The target is a DUF3601 domain-containing protein from Burkholderiaceae.

Target sequence: MTTTNESSKHVPYREIDRGTMHGIKGEQKIYRFDNGYGASVVRGYFTYGGEDGKWELGVVTFGDDTWHLDYSTPITNDVLGHLQWHEVEEILDQIAALPKVEA

Starting nanobody (VHH), numbered sequentially rather than by an antibody scheme: EVQLVESGGGLVQPGGSLRLSCAASGFTLSDYRNSWVRQAPGKGLEWIGRINPRGRIKYNPSLKSLVTISRDNSKNTLYLQMNSLRAEDTATYYCATDGVVVGSEPTDYWGQGTTVTVSS

Predicted starting complex, target first:
């Protein structure tokens, strides 16, 4: 736990600048939790809601310094789109509360 | 070497159909999300649809009735079937992959594009 303010939420494991395409800035935040799960939170040209400044979130798991979408959790079987930031924060709380990932 | 090569473009009359192909080499398509994107002359990029590693497809709602995306993993090839083509479908069509699902350093790959011209 790095920082907690009165509105503090989760701190990204990585922040990635995906460049600007068609006037839309692409940005991605990767979150990593102690249970082995994390999230990819992204907005940009290829994302649902990115044209409106909304976020797309997928649950991820981690391997050898990599991540990949996990489709098996009750959170989603793909990704969640058109999210406002407060919805992202709520979903990050849910992912952090998942049971520890099984091998 | 990583490559995406689109093919199948050309001149077609209104109402016609085309099937575009995107052959990948140097990496496995099904490890990534794969998209078709197009750019009409003088316009910006328009997303057509995306297939994820497990085969779930999401389409741009405005194009859903006109297109079908498929992937043949044994041939490492992505396809776009287009039907009932109209003049406004004239564009360069690109396949792309994105590293949202895989990466310590996400990398997006794009093809060079194949041009479709719909004209009588």
């Amino acid at each position: 736990m790095t920082t907690t303010n009165e509105s503090s939420k989760h701190v990204p494991y990585r922040e990635i600048d995906r460049g600007t395409m068609h006037g839309i800035k692409g940005e991605q935040k990767i979150y990593r939790f102690d249970n082995g799960y994390g999230a990819s939170v992204v907005r940009g040209y290829f994302t649902y809601g990115g044209e409106d400044g909304k976020w797309e979130l997928g649950v991820v798991t981690f391997g050898d310094d990599t991540w990949h979408l996990d489709y098996s959790t009750p959170i989603t079987n793909d990704v969640l789109g058109h999210l406002q930031w407060h919805e992202v924060e709520e979903i990050l709380d849910q992912i952090a509360a998942l049971p520890k990932v099984e091998a | 070497e990583v490559q995406l090569v689109e093919s199948g473009g050309g001149l077609v009359q209104p109402g016609g159909s085309l099937r575009l192909s995107c052959a990948a080499s140097g990496f496995t398509l099904s490890d990534y999300r794969n998209s078709w994107v197009r750019q009409a002359p003088g316009k910006g990029l328009e997303w057509i649809g995306r297939i994820n590693p497990r085969g779930r497809i999401k389409y741009n709602p405005s194009l859903k009735s006109l297109v079908t995306i498929s992937r043949d993993n044994s041939k490492n090839t992505l396809y776009l079937q287009m039907n009932s083509l109209r003049a406004e479908d004239t564009a360069t069509y690109y396949c792309a992959t994105d590293g949202v699902v895989v990466g310590s350093e996400p990398t997006d790959y794009w093809g060079q594009g194949t041009t479709v011209t719909v004209s009588s």

Every structure and outcome here reflects a computed view of the interface, not a lab measurement.

## Variant 1: positions 50 and 54

So here's the deal with p.Arg50Ile + p.Arg54Pro: it is predicted to bind worse than the starting design, our initial template. In the binder's CDR2, Arg50 forms a salt bridge with target Glu56, hydrogen-bonds to the backbone of target Phe46 and rests against target Tyr48, while Arg54 lies against target Tyr71. Isoleucine cannot make those polar bonds, and proline may constrain the loop. The variant has no reliable placement, and neither replacement can be blamed separately.

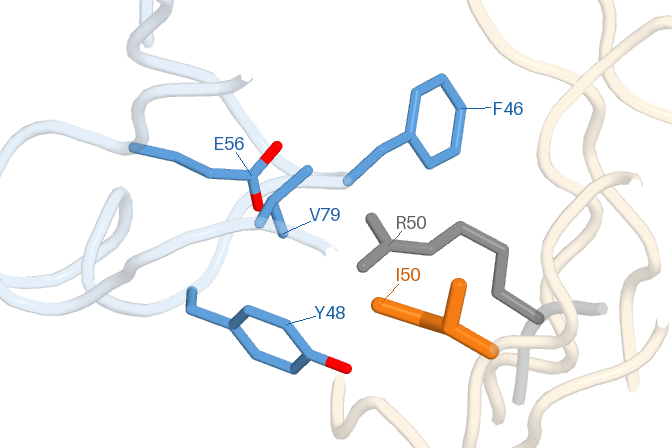
The p.Arg50Ile site, with the old side chain in gray, the new one in orange, and target Phe46, Tyr48, Glu56 and Val79 in blue. The close-ups each come from a single predicted structure, whose polar contacts are dashed; the text follows the consensus of the predictions, so the two can differ.

## Variant 2: positions 52 and 105

Introduced into the template, p.Asn52Ile + p.Glu105Trp produces a predicted loss in binding. Binder Asn52 hydrogen-bonds to target Asp78, and Glu105 in CDR3 pairs with target Arg14. Both polar partners become hydrophobic, a plausible cost, though the resulting pose is too uncertain to check.

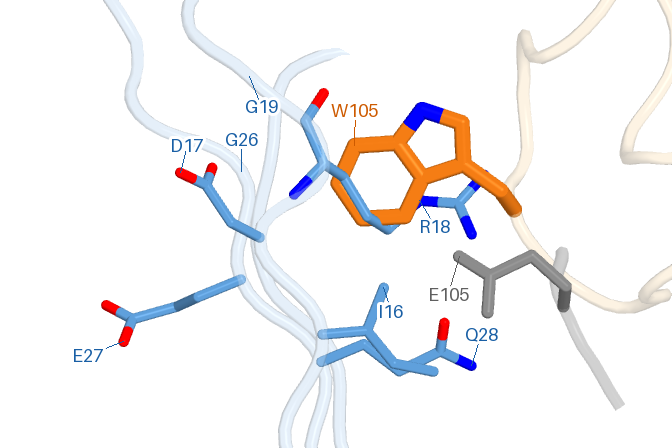
The p.Glu105Trp site, with the variant overlaid on the template's pose near target Ile16, Arg18 and Gln28.

## Variant 3: positions 103 and 108

With p.Gly103Tyr + p.Asp108Gly, the binder's modelled hold on the target loosens. In CDR3, Gly103 makes a backbone-to-backbone hydrogen bond with target Trp67, a strand residue, and Asp108 forms a salt bridge with target Arg18. The variant finds no dependable pose, and either change could be responsible.

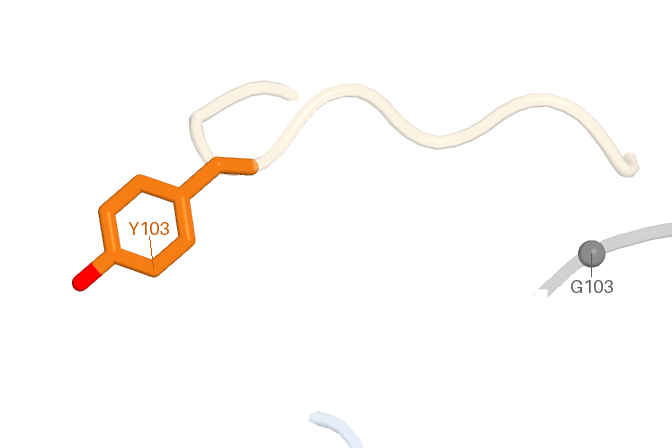
The p.Gly103Tyr site, overlaid on the template's pose, with no target residue near enough to draw.

## Variant 4: positions 98 and 108

The predicted consequence of p.Asp98Lys + p.Asp108Pro is weakened binding. Both CDR3 aspartates sit by target Arg18, Asp98 grazing it and Asp108 pairing with it. Lysine could repel that arginine and proline could distort the loop, but without a trustworthy pose these remain guesses.

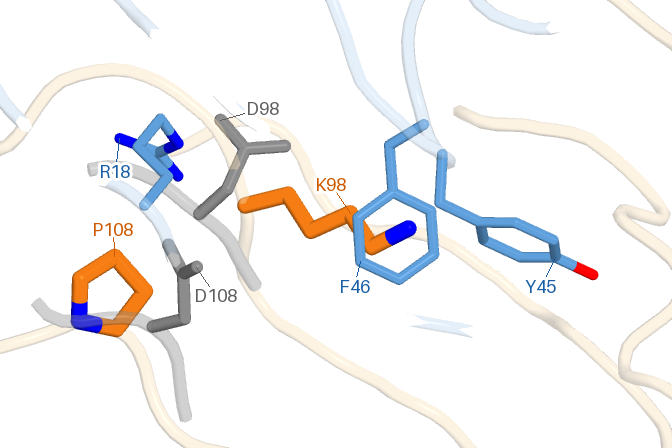
The p.Asp98Lys + p.Asp108Pro variant, overlaid on the template's pose near target Arg18, Tyr45 and Phe46.

## Variant 5: position 103

Predicted binding deteriorates after p.Gly103Tyr alone, and the binder again cannot be placed reliably. The tyrosine therefore does harm even with Asp108 intact. Glycine's small size and flexibility may be what lets the loop bond to the backbone of target Trp67.

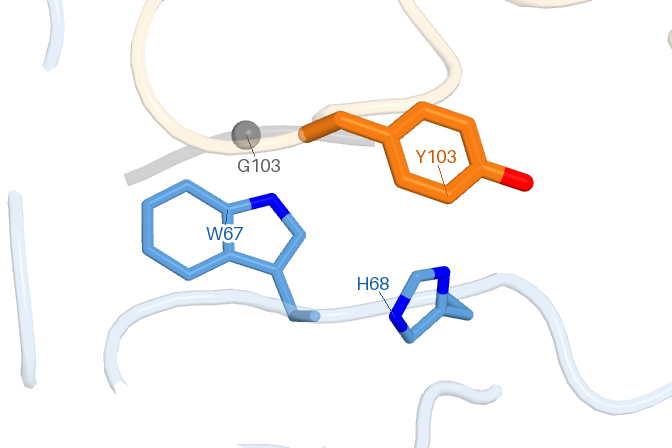
The p.Gly103Tyr site beside target Trp67 and His68.

## Variant 6: position 101

The sequence containing p.Val101His is predicted to bind more tightly and becomes the template. Val101 in CDR3 only leans on target Leu69. Histidine keeps that contact and also nestles against target Ser40 and Glu56, hydrogen-bonding to both. Its polar ring seems to suit this partly polar patch of strands.

The gain comes despite losing the salt bridge from binder Arg50 to target Glu56, along with backbone hydrogen bonds linking binder Trp47 to target Tyr45 and binder Ser104 to target Arg14.

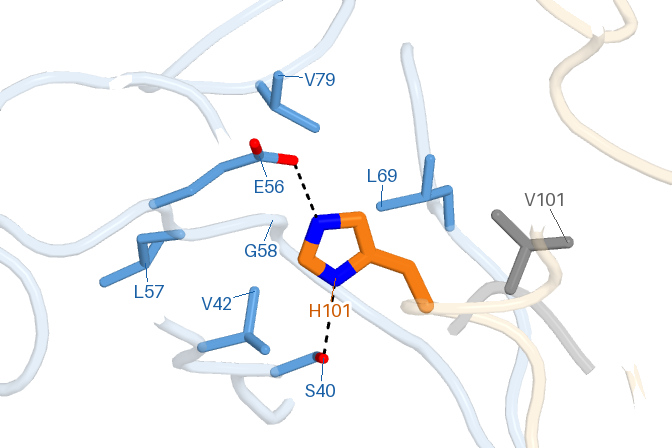
The p.Val101His site among target Ser40, Glu56 and Leu69.

## Variant 7: position 108

Here's the deal with p.Asp108Asn: it is predicted to bind about the same, so the template keeps Asp108. The salt bridge to target Arg18 disappears, and asparagine finds no lasting partner. That bridge apparently contributes little, as is common when water competes for the charges.

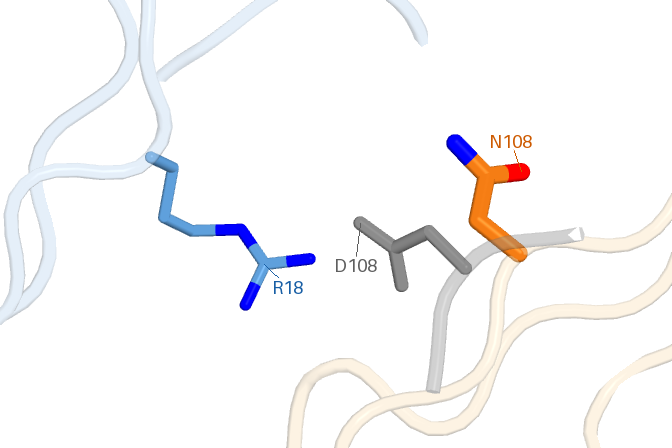
The p.Asp108Asn site next to target Arg18.

## Variant 8: positions 56 and 104

Introduced into the template, p.Arg56Ile + p.Ser104Glu produces a predicted gain in binding, and both replacements carry forward. In CDR2, Arg56 hydrogen-bonds to target Asn77 and touches target Asp78, whereas isoleucine simply rests on that asparagine. In CDR3, Ser104 only brushes target Thr66, whereas glutamate forms a salt bridge with target Arg14 and lies against target Ile16 and Trp67. The new charge pair is a tempting explanation, but this variant doesn't separate the two changes.

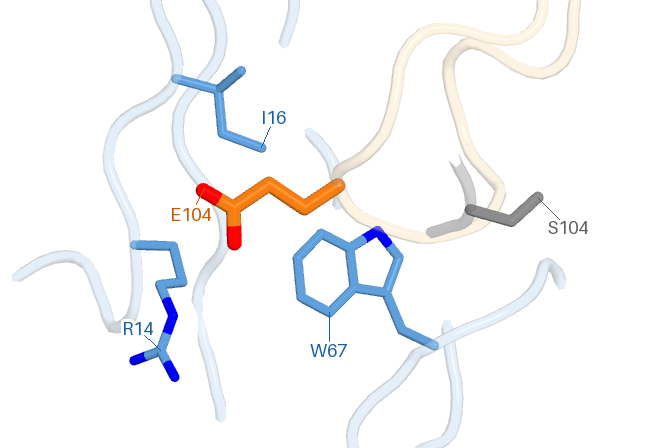
The p.Ser104Glu site with target Arg14, Ile16 and Trp67, the old binder overlaid on the new pose.

## Variant 9: position 56

With p.Ile56Asp, the binder's predicted hold loosens sharply. Isoleucine's contact with target Asn77 is gone and aspartate makes no stable substitute, although binder Arg54 gains a hydrogen bond to that asparagine's backbone. A negative charge so near target Asp78 is probably unwelcome.

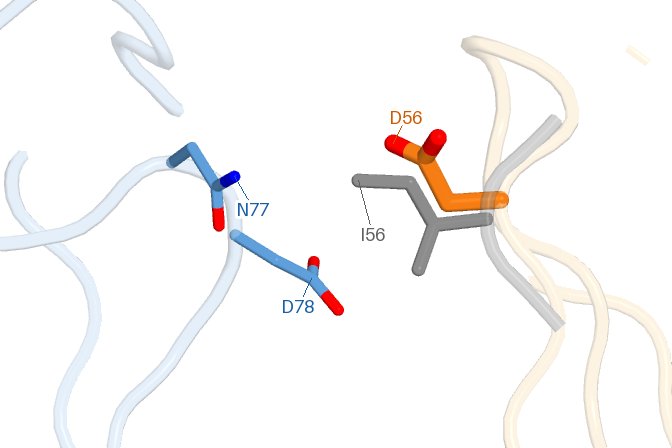
The p.Ile56Asp site beside target Asn77 and Asp78.

## Variant 10: position 101

The computed consequence of p.His101Leu is greatly weakened binding. Leucine still touches target Leu69 but cannot hydrogen-bond to target Ser40 or Glu56. Binder Arg50 leaves target Tyr48 and pairs with target Glu56 again. Hydrophobic bulk seems a poor substitute for histidine's polar contacts.

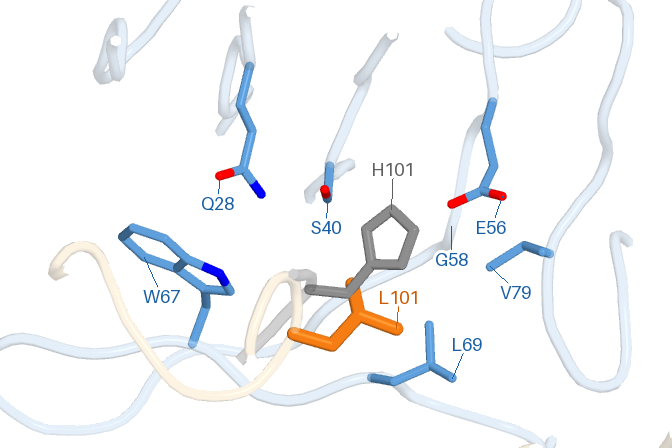
The p.His101Leu site among target Ser40, Glu56 and Leu69.

## Variant 11: position 103

Modelled binding deteriorates after p.Gly103Tyr in the updated template. The backbone bond to target Trp67 breaks, and tyrosine finds no consistent contact. Binder Val100 also loses target Arg18 and Gln28, while His101 picks up target Val42, Leu57 and the Ser40 backbone. The large ring appears to disturb the surrounding loop.

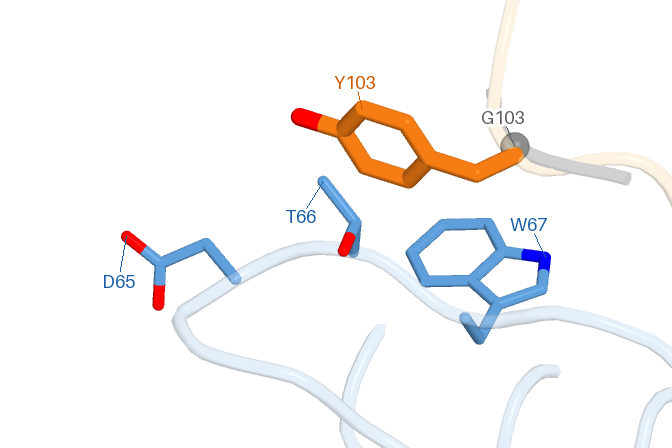
The p.Gly103Tyr site with target Asp65, Thr66 and Trp67.

## Variant 12: position 101

The sequence containing p.His101Asn is predicted to bind far more loosely. Asparagine keeps the hydrogen bond to target Ser40 and the contact with target Leu69, but misses target Glu56, which pairs with binder Arg50 instead. Binder Pro106 also takes over from Glu104 against target Ile16. Polarity alone looks insufficient, so histidine's reach and ring shape probably matter.

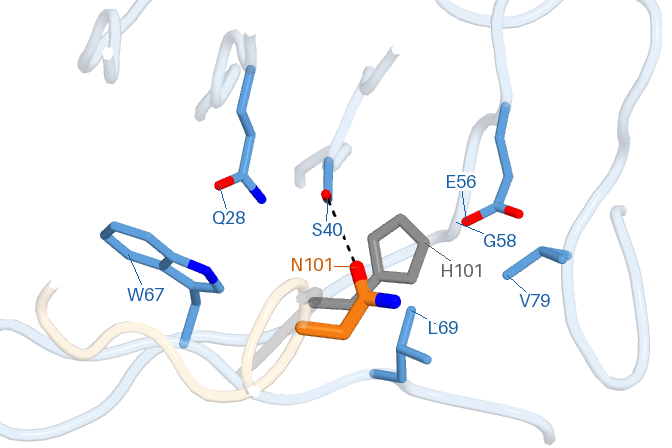
The p.His101Asn site among target Ser40, Glu56 and Leu69.

## Variant 13: positions 56 and 101

So here's the deal with p.Ile56Arg + p.His101Val: it is predicted to bind far worse, with no convincing pose. Restoring valine removes the side chain that bonds to target Ser40 and Glu56, though trading isoleucine for arginine beside target Asn77 may also contribute. Only Glu104 distinguishes this variant from the start, so it apparently cannot secure the interface by itself.

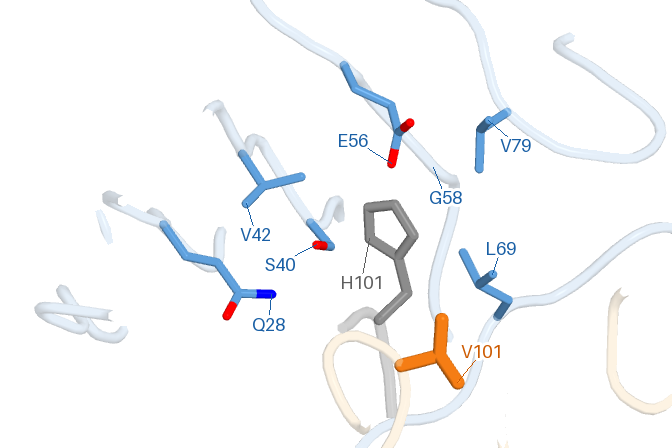
The p.His101Val site among target Ser40, Val42, Glu56 and Leu69.

## Variant 14: position 50

Introduced into the template, p.Arg50Asp produces a large predicted loss in binding. Aspartate still touches and hydrogen-bonds to target Tyr48, but the bond to the backbone of target Phe46 is lost, and binder Glu104 slips off target Ile16. Shorter reach and a negative charge near target Glu56 are likely causes.

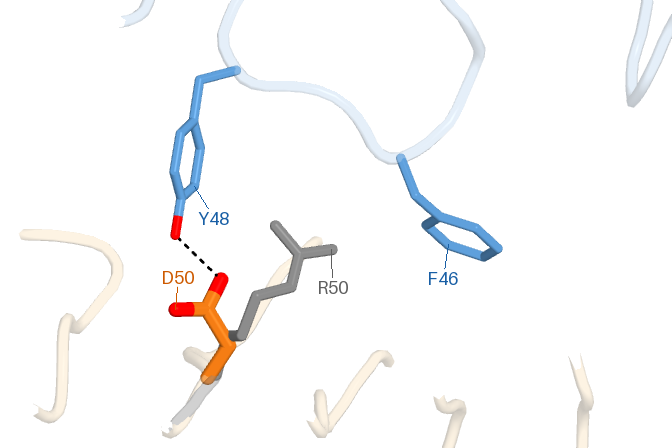
The p.Arg50Asp site beside target Phe46 and Tyr48.

## Variant 15: position 58

With p.Lys58Arg, the binder's predicted hold tightens, and this becomes the template. Lys58 in CDR2 already lies against target Tyr48 and forms a salt bridge with target Asp78. Arginine preserves both, adds contact with target Val79 and hydrogen-bonds to its backbone. The broad guanidinium group likely helps by serving several partners at once.

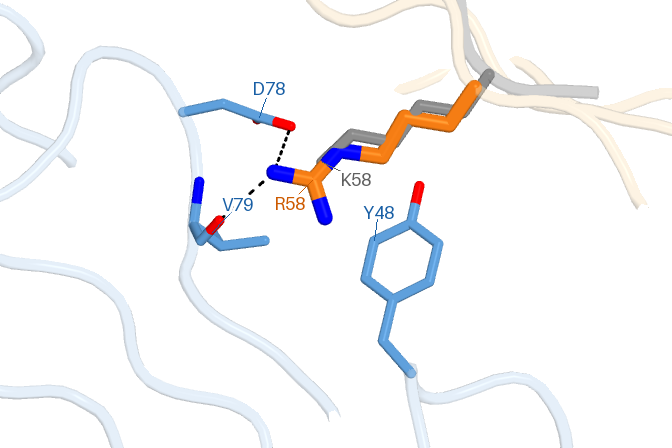
The p.Lys58Arg site with target Tyr48, Asp78 and Val79.

## Variant 16: positions 54 and 56

The expected consequence of p.Arg54Phe + p.Ile56Leu is weakened binding. Phenylalanine rests on target Tyr71, as Arg54 does. Leucine settles against target Asp78, where Ile56 now only skims target Asn77 and Asp78. These contacts don't explain the loss.

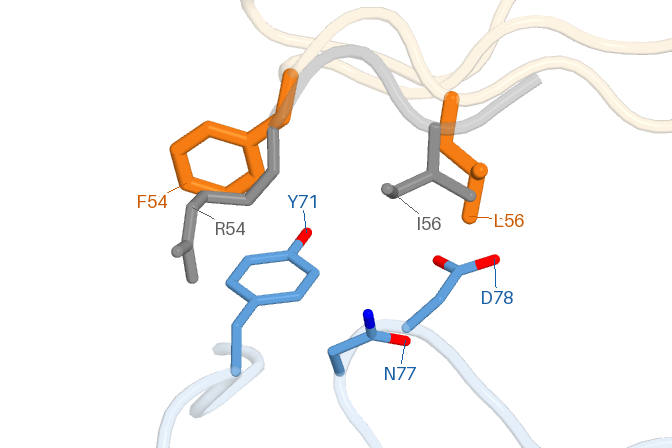
The p.Arg54Phe + p.Ile56Leu sites with target Tyr71, Asn77 and Asp78.

## Variant 17: positions 101 and 104

Predicted binding deteriorates greatly after p.His101Phe + p.Glu104Ser. Phenylalanine contacts target Ser40, Leu69 and Val79 but lacks histidine's hydrogen bonds. Serine trades the salt bridge with target Arg14 for backbone-mediated hydrogen bonds to target Arg14 and Asp65. The binder also shifts, so target Phe46 leaves framework Val37, Leu45 and Trp47 for binder Ala96 and Asp98. Either replacement could drive this.

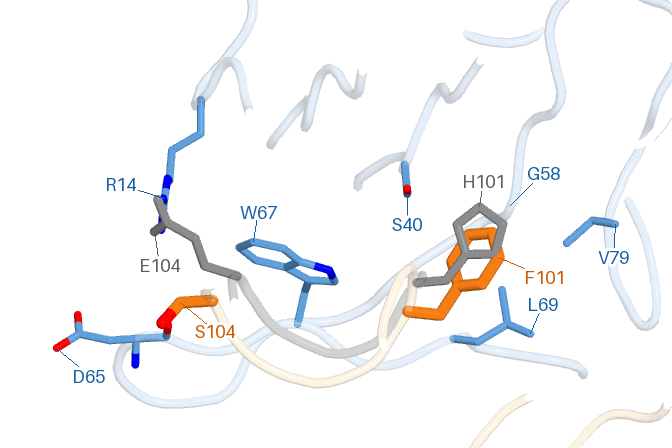
The p.His101Phe + p.Glu104Ser sites with target Arg14, Ser40, Asp65, Leu69 and Val79.

## Variant 18: position 103

The sequence containing p.Gly103Asp is predicted to bind more loosely. In place of glycine's backbone pairing, aspartate forms a salt bridge with target Arg14, touches target Thr66 and hydrogen-bonds to target Trp67. However, framework Val37, Leu45 and Trp47 lose target Phe46, which meets binder Arg33, Ala96 and Asp98 instead. The local gains may come at the expense of hydrophobic packing elsewhere.

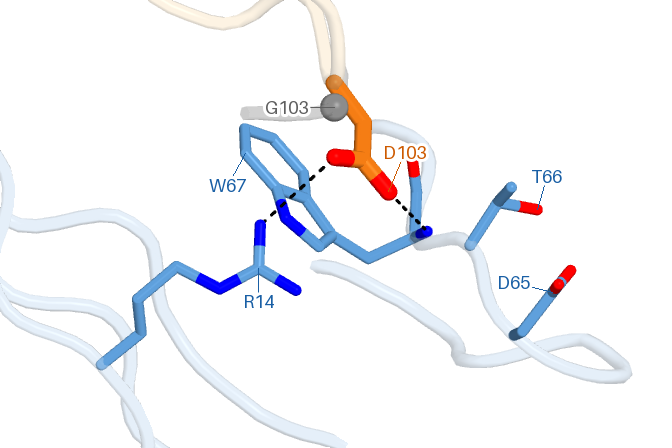
The p.Gly103Asp site with target Arg14, Asp65, Thr66 and Trp67.

## Variant 19: positions 33 and 103

Here's the deal with p.Arg33Ser + p.Gly103Pro: it is predicted to bind far worse. Serine drops the salt bridge from CDR1 to target Glu56. Proline touches target Trp67 but, having no amide hydrogen, loses the backbone bond. The binder moves, pulling its Leu45 and Trp47 off target Phe46. Both replacements plausibly hurt, but their shares are unknown.

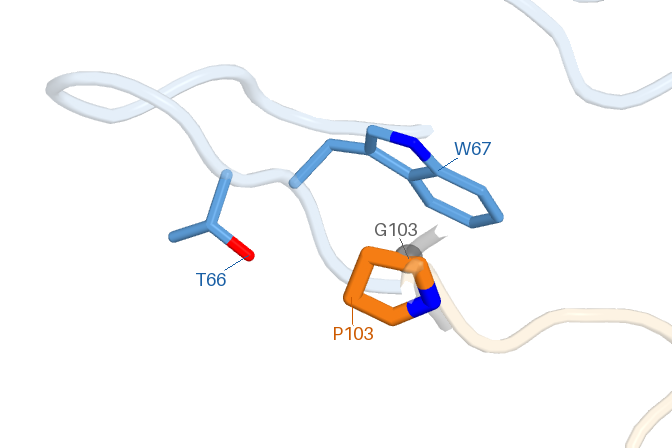
The p.Gly103Pro site beside target Thr66 and Trp67.

## The resulting design

The best design carries p.Arg56Ile + p.Lys58Arg + p.Val101His + p.Ser104Glu. It is predicted to bind far better than the start, with a confidently modelled interface.

Final sequence: EVQLVESGGGLVQPGGSLRLSCAASGFTLSDYRNSWVRQAPGKGLEWIGRINPRGIIRYNPSLKSLVTISRDNSKNTLYLQMNSLRAEDTATYYCATDGVHVGEEPTDYWGQGTTVTVSS

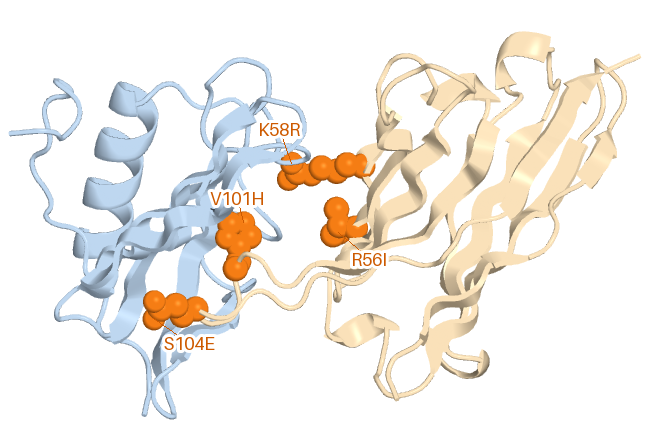
The whole final complex, with the target in pale blue, the binder in pale orange and the side chains that differ from the start as orange spheres.

In CDR3, the predictions favor histidine at 101, bridging target Ser40 and Glu56, and glycine at 103, pairing with the backbone of target Trp67. In CDR2, they favor arginine at 50, for target Phe46 and Tyr48, and at 58, for target Tyr48, Asp78 and Val79. Binder Glu104, facing target Arg14, is favored together with Ile56. The best model also keeps binder Arg33 paired with target Glu56, and hydrophobic framework residues Val37, Leu45, Trp47 and Trp110 around target Phe46. The charge on binder Asp108 looks dispensable.

The predictions argue against aspartate at binder positions 50 and 56, near the target's acidic residues, against hydrophobic or shorter polar side chains at 101, and against replacing Gly103, even when that adds local contacts.